Student: The target is proteasome assembly chaperone 3, with this sequence: MRSAHLYAPPGRRKACGSSPDRRRRRERLLGRQGPIPAMATQAIPVSKQTREAVCGIPTEVVCTSFGATILVVVTQYGKMGTLVSVEPDAVPDGINRTSWTTKVLLGKDEPLVHISAKHLVTLVSQEAGNKAVLLAMALKDKSIEGIRRLKELIHQCRVW

The starting minibinder is: MEEYERVLATLDPAAIRRFFAENPEQMRRLVERMEREQDEEGSPFGRRLYRAGPRVLATVLRLLAEFERAEEEERRRQ

Predicted complex (target, then binder):
Amino acid sequence: MRSAHLYAPPGRRKACGSSPDRRRRRERLLGRQGPIPAMATQAIPVSKQTREAVCGIPTEVVCTSFGATILVVVTQYGKMGTLVSVEPDAVPDGINRTSWTTKVLLGKDEPLVHISAKHLVTLVSQEAGNKAVLLAMALKDKSIEGIRRLKELIHQCRVW
Amino acid sequence: MEEYERVLATLDPAAIRRFFAENPEQMRRLVERMEREQDEEGSPFGRRLYRAGPRVLATVLRLLAEFERAEEEERRRQ
């Protein structure tokens, strides 16, 4: 007699448009990104970032290591862009070659997105010991030269 | 202003994780927002997210990946 549409767990109705919250002063993030010393801190994720023009386009790259996952962000225009999961396929022990599966988690699922994601970060996954990579990319220039330069910037931000 | 926006403004990864664990419908609204603004140059939300720094961004993106996995798993049990 009970239907899922009829139980409304109460208490979620926050009617007020103003939060009771203290608009926290924006904390100085660790990501405000002074140089991170030599990876000595094991409880804190390691992050590196760089900003450079790639073929005349302002480009930011950020790499962060979170245990079993490497986050790579590449943005060239402040767009939200595309979020892609790049995961090594499961293979039996003793096989050293692995393939990667890409999924578009957010954004248009087009062949060029999958191709670009694999070009940009397959080596990251492999060098990190077959870790998954979560790639946020907002690219304006998808040319071969642009992609090649982006790979160099990602490697400059190596945290694996 | 959506509730998730207020939580993201705290810049506190643990609070963000707890909020979305307690409010999965807010994650769906975040996904809809990101899809709507995907190609918008200078997206106000996108700019705020990038200003939050890599730890907050990583937290949000990892939660999104977990959410999508959970949605597919539930669909498959149907």

Every structure and outcome here is a prediction, and none rests on a measurement. What happens with glutamate in place of the binder's Met34?

Tutor: Predicted affinity is lower. Met34, in helix 3, rests against target Met80 and Leu106, and the variant cannot be placed reliably. A charge probably suits that greasy patch poorly. The start remains the running best.

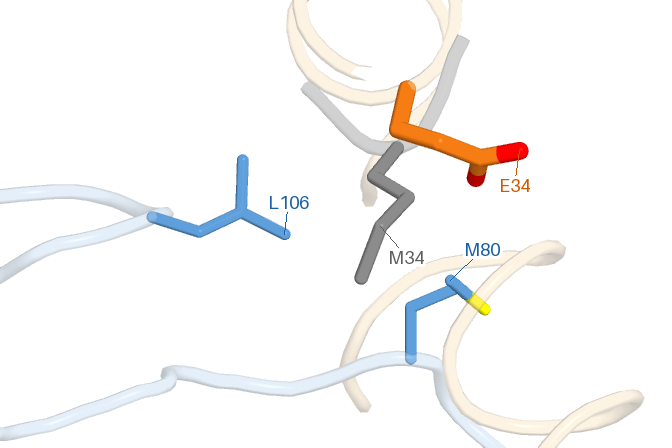
Glutamate in place of Met34, overlaid on the earlier pose near target Met80 and Leu106, with the old side chain gray, the new one orange and target residues blue. Dashes in these pictures mark polar contacts in a single prediction; the text follows the consensus of the predictions, so the two can differ.

Student: What about glutamine in place of Arg6 and proline in place of Leu57?

Tutor: The predicted effect is strongly negative. Arg6 in helix 1 has no lasting contact, whereas Leu57 in helix 5 meets target Val73. No dependable pose emerges. Proline may disrupt the helix, though this round does not separate the substitutions.

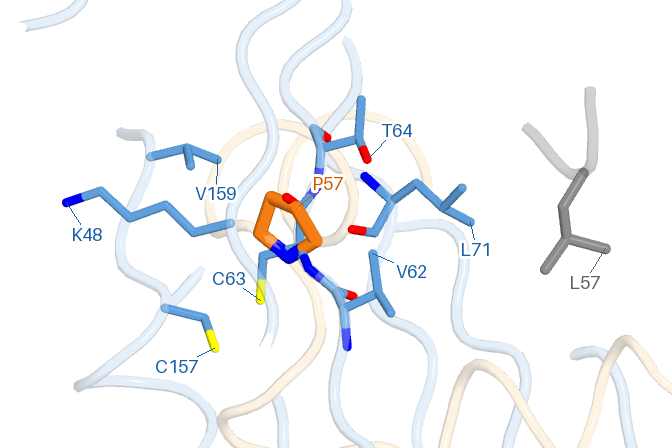
Proline in place of Leu57, overlaid on the earlier pose near target Val62, Thr64 and Leu71.

Student: And arginine in place of Glu68?

Tutor: Predicted affinity is much higher, and this becomes the running best. Glu68 in helix 5 lies against target Leu105. Arginine keeps that contact and hydrogen-bonds to the same residue's backbone, plausibly because it can donate to a carbonyl, as glutamate cannot. Binder Leu64 also reaches target Leu105.

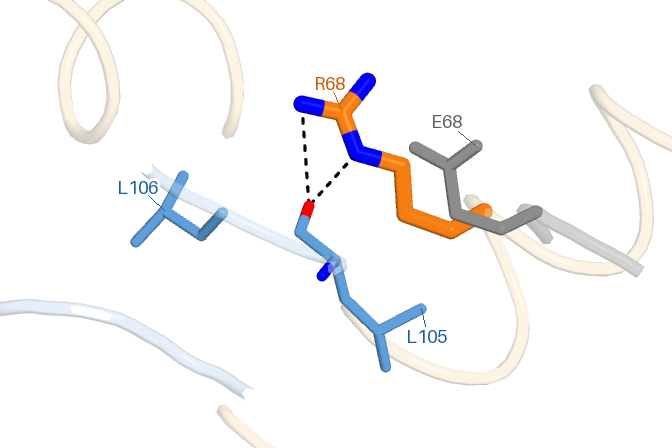
Arginine in place of Glu68, with target Leu105 and Leu106.

Student: What does aspartate in place of Leu49 do?

Tutor: This is expected to be a much weaker binder. Leu49 in helix 4 only grazes target Met80, and aspartate finds no steady partner. The binder shifts, separating its Glu41 from target Tyr77 and its Leu64 from target Leu105. Leucine may support the binder's own fold.

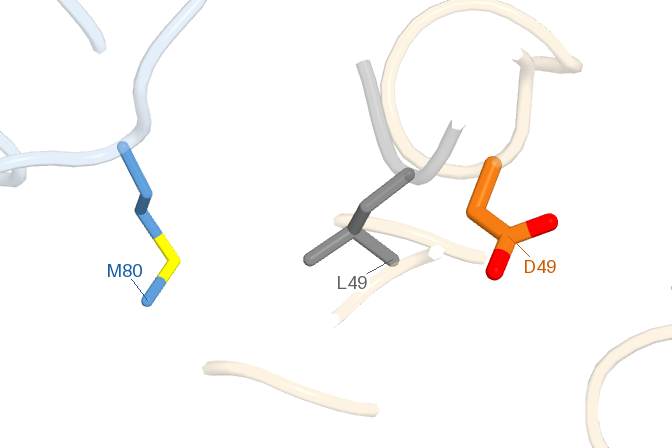
Aspartate in place of Leu49, with target Met80.

Student: How about aspartate in place of Glu40 and lysine in place of Leu64?

Tutor: Predicted affinity is far lower. Loop residue Glu40 merely brushes target Lys79, but Leu64 nestles among target Leu83, Leu105 and Leu106. The variant's placement is uncertain, and a charge among those leucines is the likelier cause.

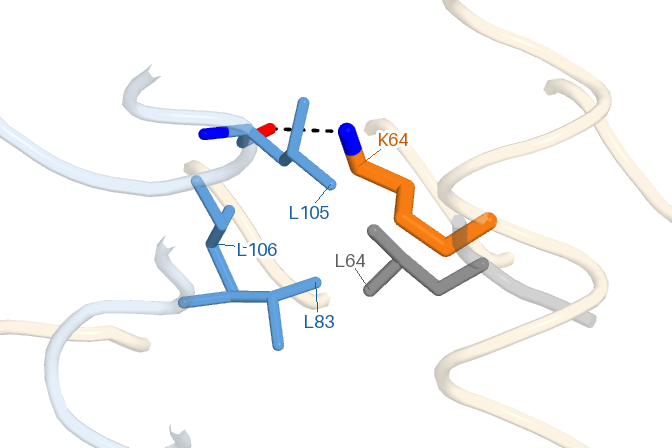
Lysine in place of Leu64, with target Leu83, Leu105 and Leu106.

Student: And methionine in place of Arg62 with valine in place of Leu64?

Tutor: The predicted effect is positive, and both helix 5 substitutions join the running best. Methionine keeps arginine's contact with target Phe66 and adds Thr69. Valine retains target Leu83 and Leu106 but loses Leu105. Binder Glu35 gains a hydrogen bond to the target's Gly107 backbone, and binder Ala58 reaches target Thr64. Both new side chains seem suited to this largely nonpolar surface, but neither earns separate credit.

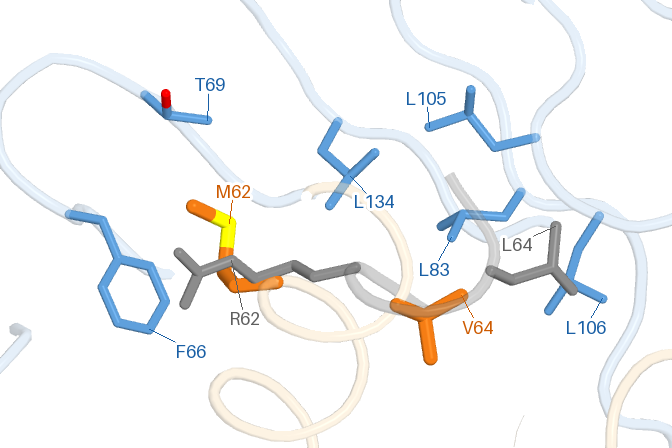
Valine in place of Leu64 and methionine in place of Arg62, with target Phe66, Thr69, Leu83 and Leu106.

Student: What about glutamine in place of Asp39 and tryptophan in place of Glu40?

Tutor: Expect a weaker binder. In this loop, Asp39 forms a salt bridge with target Lys79, while glutamine only skims target Gly107 and Lys108. Trp40 makes a backbone hydrogen bond to that lysine, which may not repay the lost charge pairing. Binder Glu35 also loses its bond to target Gly107.

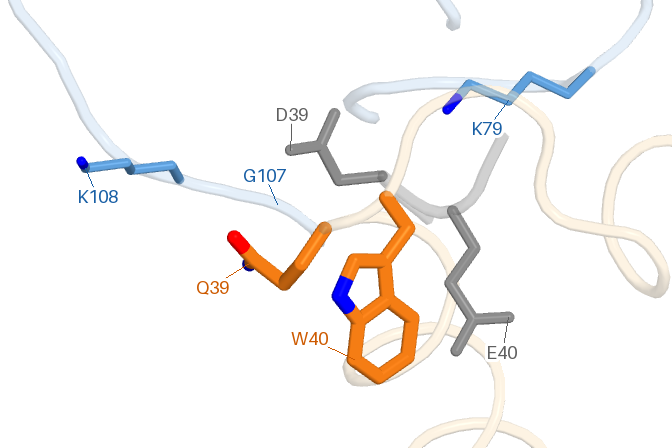
Glutamine in place of Asp39 and tryptophan in place of Glu40, with target Lys79, Gly107 and Lys108.

Student: And lysine in place of Gln38?

Tutor: Predicted affinity is essentially unchanged, so Gln38 stays. This helix 3 residue touches target Gly107 and bonds backbone to backbone with target Gly81. Lysine keeps both and adds contacts, including a backbone bond with target Met80. Binder Asp39 loses its salt bridge, perhaps cancelling the gain.

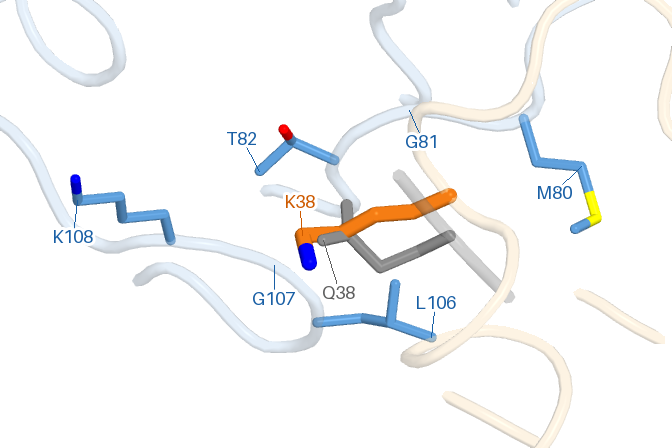
Lysine in place of Gln38, with target Met80, Gly81, Leu106 and Gly107.

Student: What follows from glutamine in place of Glu35 and leucine in place of Arg69?

Tutor: The pair is expected to give a stronger binder, the new running best. Gln35 in helix 3 keeps the bond to target Gly107 but leaves Leu106. Position 69 in helix 5 trades a salt bridge with target Glu87 for contact with target Leu105. Extra hydrophobic cover may help, though either substitution could be responsible.

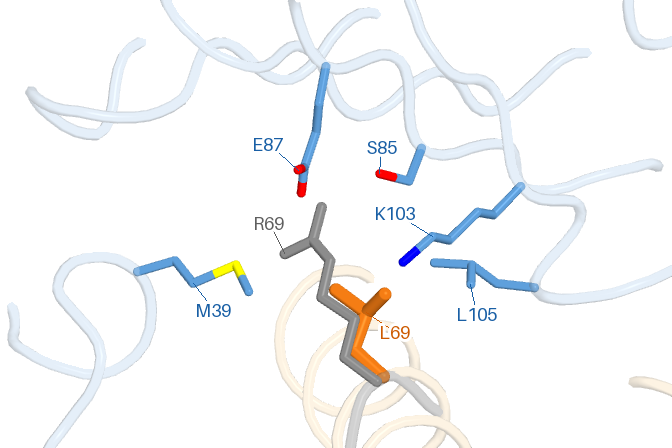
Leucine in place of Arg69, with target Glu87 and Leu105.

Student: And tyrosine in place of Gln35 with alanine in place of Glu72?

Tutor: The predicted effect is negative. Tyrosine leans on target Gly107 without glutamine's hydrogen bond, alanine in helix 5 gives up glutamate's contact with target Lys103, and the binder moves. Either loss could matter.

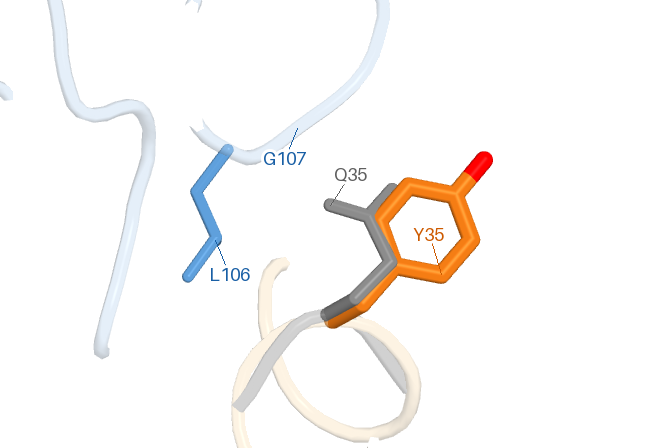
Tyrosine in place of Gln35 near target Leu106 and Gly107, with the old binder overlaid on the new pose.

Student: How about leucine in place of Arg17 and phenylalanine in place of Leu57?

Tutor: Predicted affinity is lower. Position 17 in helix 2, previously unengaged, reaches target Ile36 and Ala40, while phenylalanine keeps target Val73 and adds Met80. However, the binder repositions, and its Gln38 loses the backbone pairing with target Gly81, although a hydrogen bond remains. The added contacts may come at the expense of overall fit.

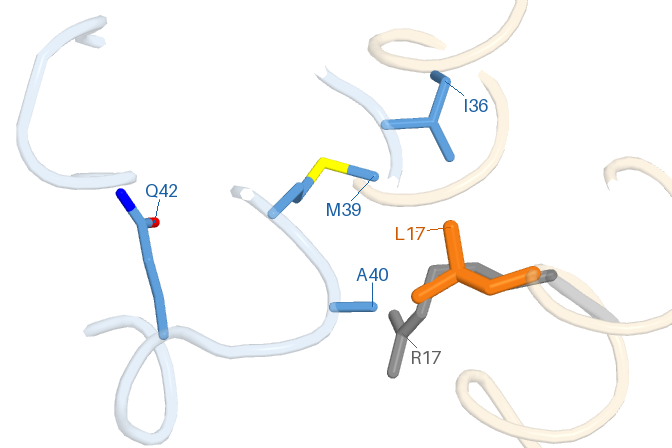
Leucine in place of Arg17, with target Ile36 and Ala40.

Student: What about aspartate in place of Pro54 and arginine in place of Met62?

Tutor: The predicted effect is neutral, so the running best stands. In helix 5, aspartate settles against target Val62, which proline only brushes. Arginine keeps target Phe66 but loses Thr69, and the pose changes. This hints that methionine is not essential.

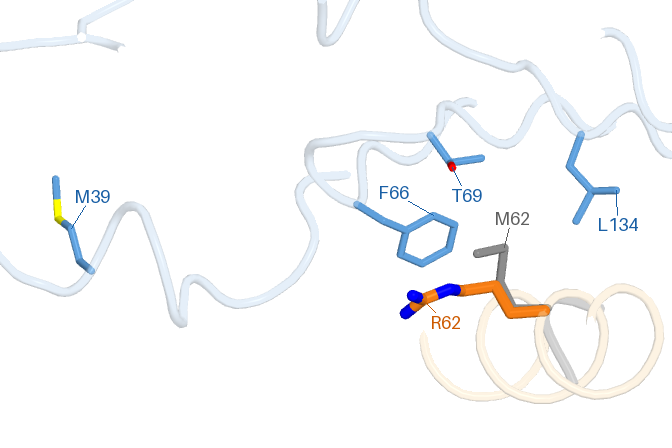
Arginine in place of Met62, with target Phe66 and Thr69.

Student: And isoleucine in place of Leu61?

Tutor: That is expected to be a weaker binder. Leu61 in helix 5 sits against target Leu71. Isoleucine keeps this and adds target Leu83, but the binder shifts. With size and greasiness alike, branching closer to the backbone probably fits less well.

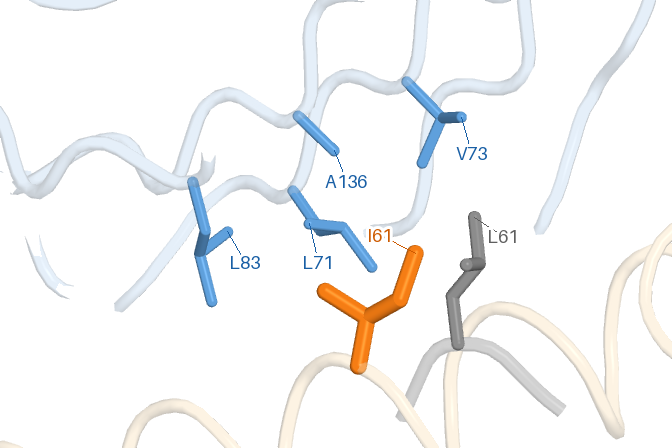
Isoleucine in place of Leu61, with target Leu71 and Leu83.

Student: What do phenylalanine in place of Tyr50 and leucine in place of Met62 do?

Tutor: Predicted affinity holds about level, and neither is kept. In helix 4, phenylalanine preserves contact with target Val73 and Met80 and adds Thr75, suggesting the hydroxyl is dispensable. Leucine stays on target Phe66 and exchanges target Thr69 for Leu134.

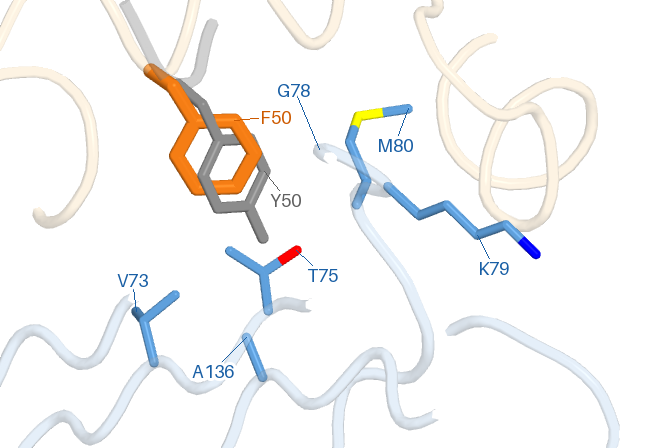
Phenylalanine in place of Tyr50, with target Val73, Thr75 and Met80.

Student: And asparagine in place of Phe45 with proline in place of Leu49?

Tutor: The predicted effect is negative. Asparagine loses phenylalanine's contact with target Met80. Proline reaches target Lys79 and Met80, where leucine has no steady hold, but the binder shifts and its Tyr50 leaves that methionine. Losing the ring or distorting helix 4 could explain it.

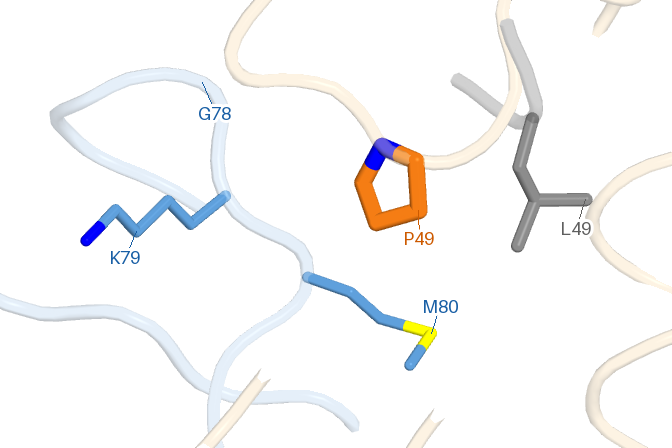
Proline in place of Leu49 near target Lys79 and Met80, with the old binder overlaid on the new pose.

Student: What about arginine in place of Glu66?

Tutor: There is little predicted change, so glutamate stays. From helix 5 it hardly reaches target Met39, and arginine has no regular partner, so charge here seems unimportant.

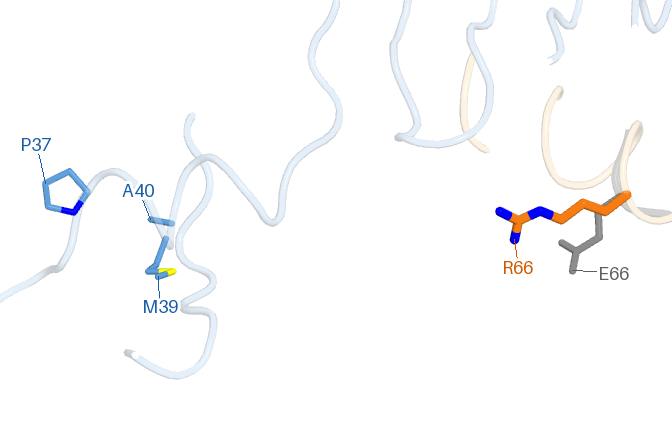
Arginine in place of Glu66, with target Pro37, Met39 and Ala40.

Student: How about phenylalanine in place of Met34 and leucine in place of Ala65?

Tutor: Predicted affinity is lower. Phenylalanine still meets target Met80 and Leu106, and leucine in helix 5 adds target Leu83 and Leu105 to alanine's partner, Leu134. Yet the binder moves, and its Gln35 loses the bond to target Gly107. The combined bulk may crowd the interface.

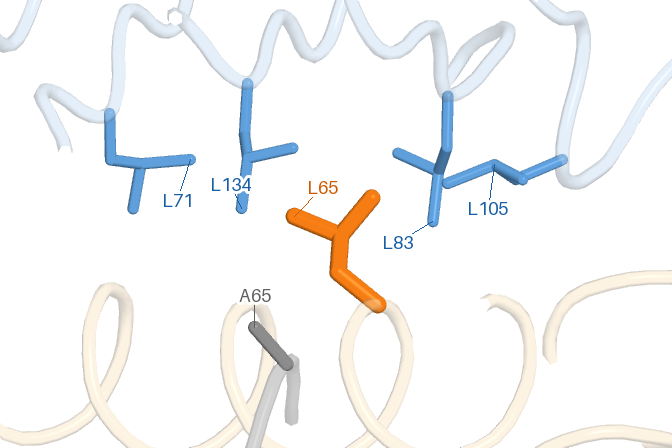
Leucine in place of Ala65, with target Leu83, Leu105 and Leu134.

Student: And tyrosine in place of Gln38 with arginine in place of Ala58?

Tutor: A weaker binder is expected. Tyrosine touches target Gly107 and Lys108 but lacks the backbone pairing with target Gly81. Arginine in helix 5 keeps target Thr64 and Phe66 and adds Pro45. The binder shifts, perhaps to accommodate the larger side chains, pulling its Leu57 and Leu61 off target Val73 and Leu71.

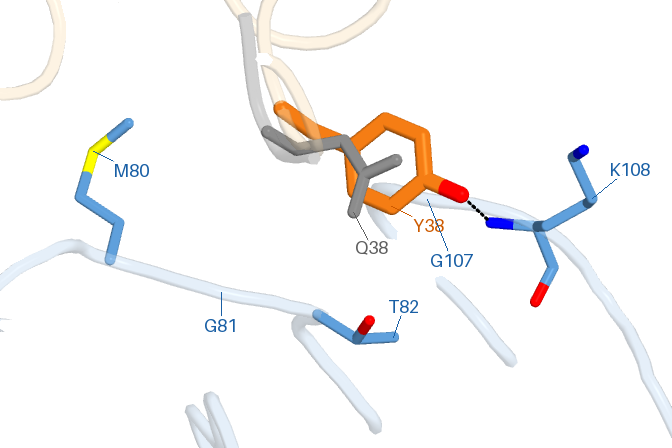
Tyrosine in place of Gln38, with target Gly81, Gly107 and Lys108.

Student: What about valine in place of Glu41 and asparagine in place of Phe45?

Tutor: The predicted effect is negative. Loop residue Glu41 lies along target Tyr77 and Lys79, whereas valine only grazes target Gly78 and Lys79. The pose changes, and binder positions 45 and 50 both lose target Met80. Asn45 appears in two unfavorable rounds, which casts suspicion on it, but it never appears alone.

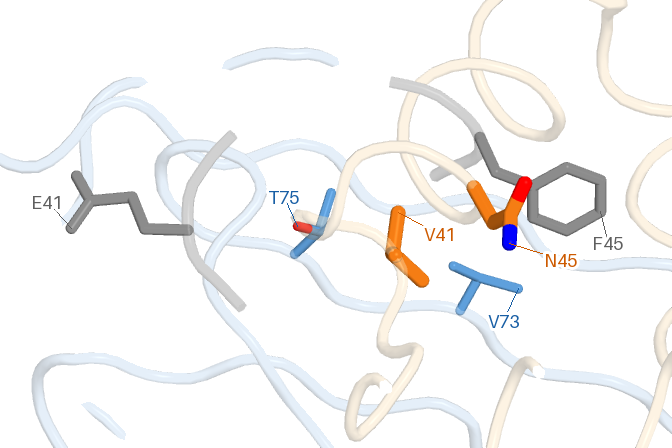
Valine in place of Glu41 and asparagine in place of Phe45, with target Val73 and Thr75 and the old binder overlaid on the new pose.

Student: Which design ranks highest overall?

Tutor: The one from round nine, carrying Gln35, Met62, Val64, Arg68 and Leu69. Its predicted affinity is much higher than the start's, and its interface is modelled with confidence. Its sequence is: MEEYERVLATLDPAAIRRFFAENPEQMRRLVERMQREQDEEGSPFGRRLYRAGPRVLATVLMLVAEFRLAEEEERRRQ

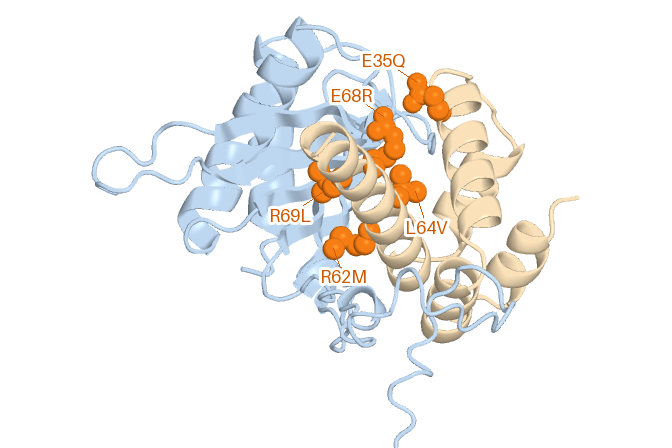
The final complex, with the target pale blue, the binder pale orange and side chains that differ from the start as orange spheres.

Student: What does this target want from a binder?

Tutor: The predictions favor a closely fitted, nonpolar face on helix 5. Binder Leu57, Leu61, Val64 and Leu69 cover target Val73, Leu71, Leu83 and Leu105 respectively, with small alanines at binder positions 58 and 65. Around target Met80, they favor the binder's Met34 and rings at 45 and 50.

Hydrogen bonds to the target's backbone complete the interface. Arginine at 68, bonding to target Leu105, gives the clearest single predicted gain, while binder Gln35 and Gln38 engage target Gly107 and Gly81. The binder's acidic loop beside target Lys79 seems worth keeping, and positions 62 and 66 appear tolerant.

The predictions disfavor the charges tried at 34, 49 and 64, proline at 49 or 57, isoleucine at 61, and extra bulk that displaces the binder, though several of these lessons rest on paired substitutions.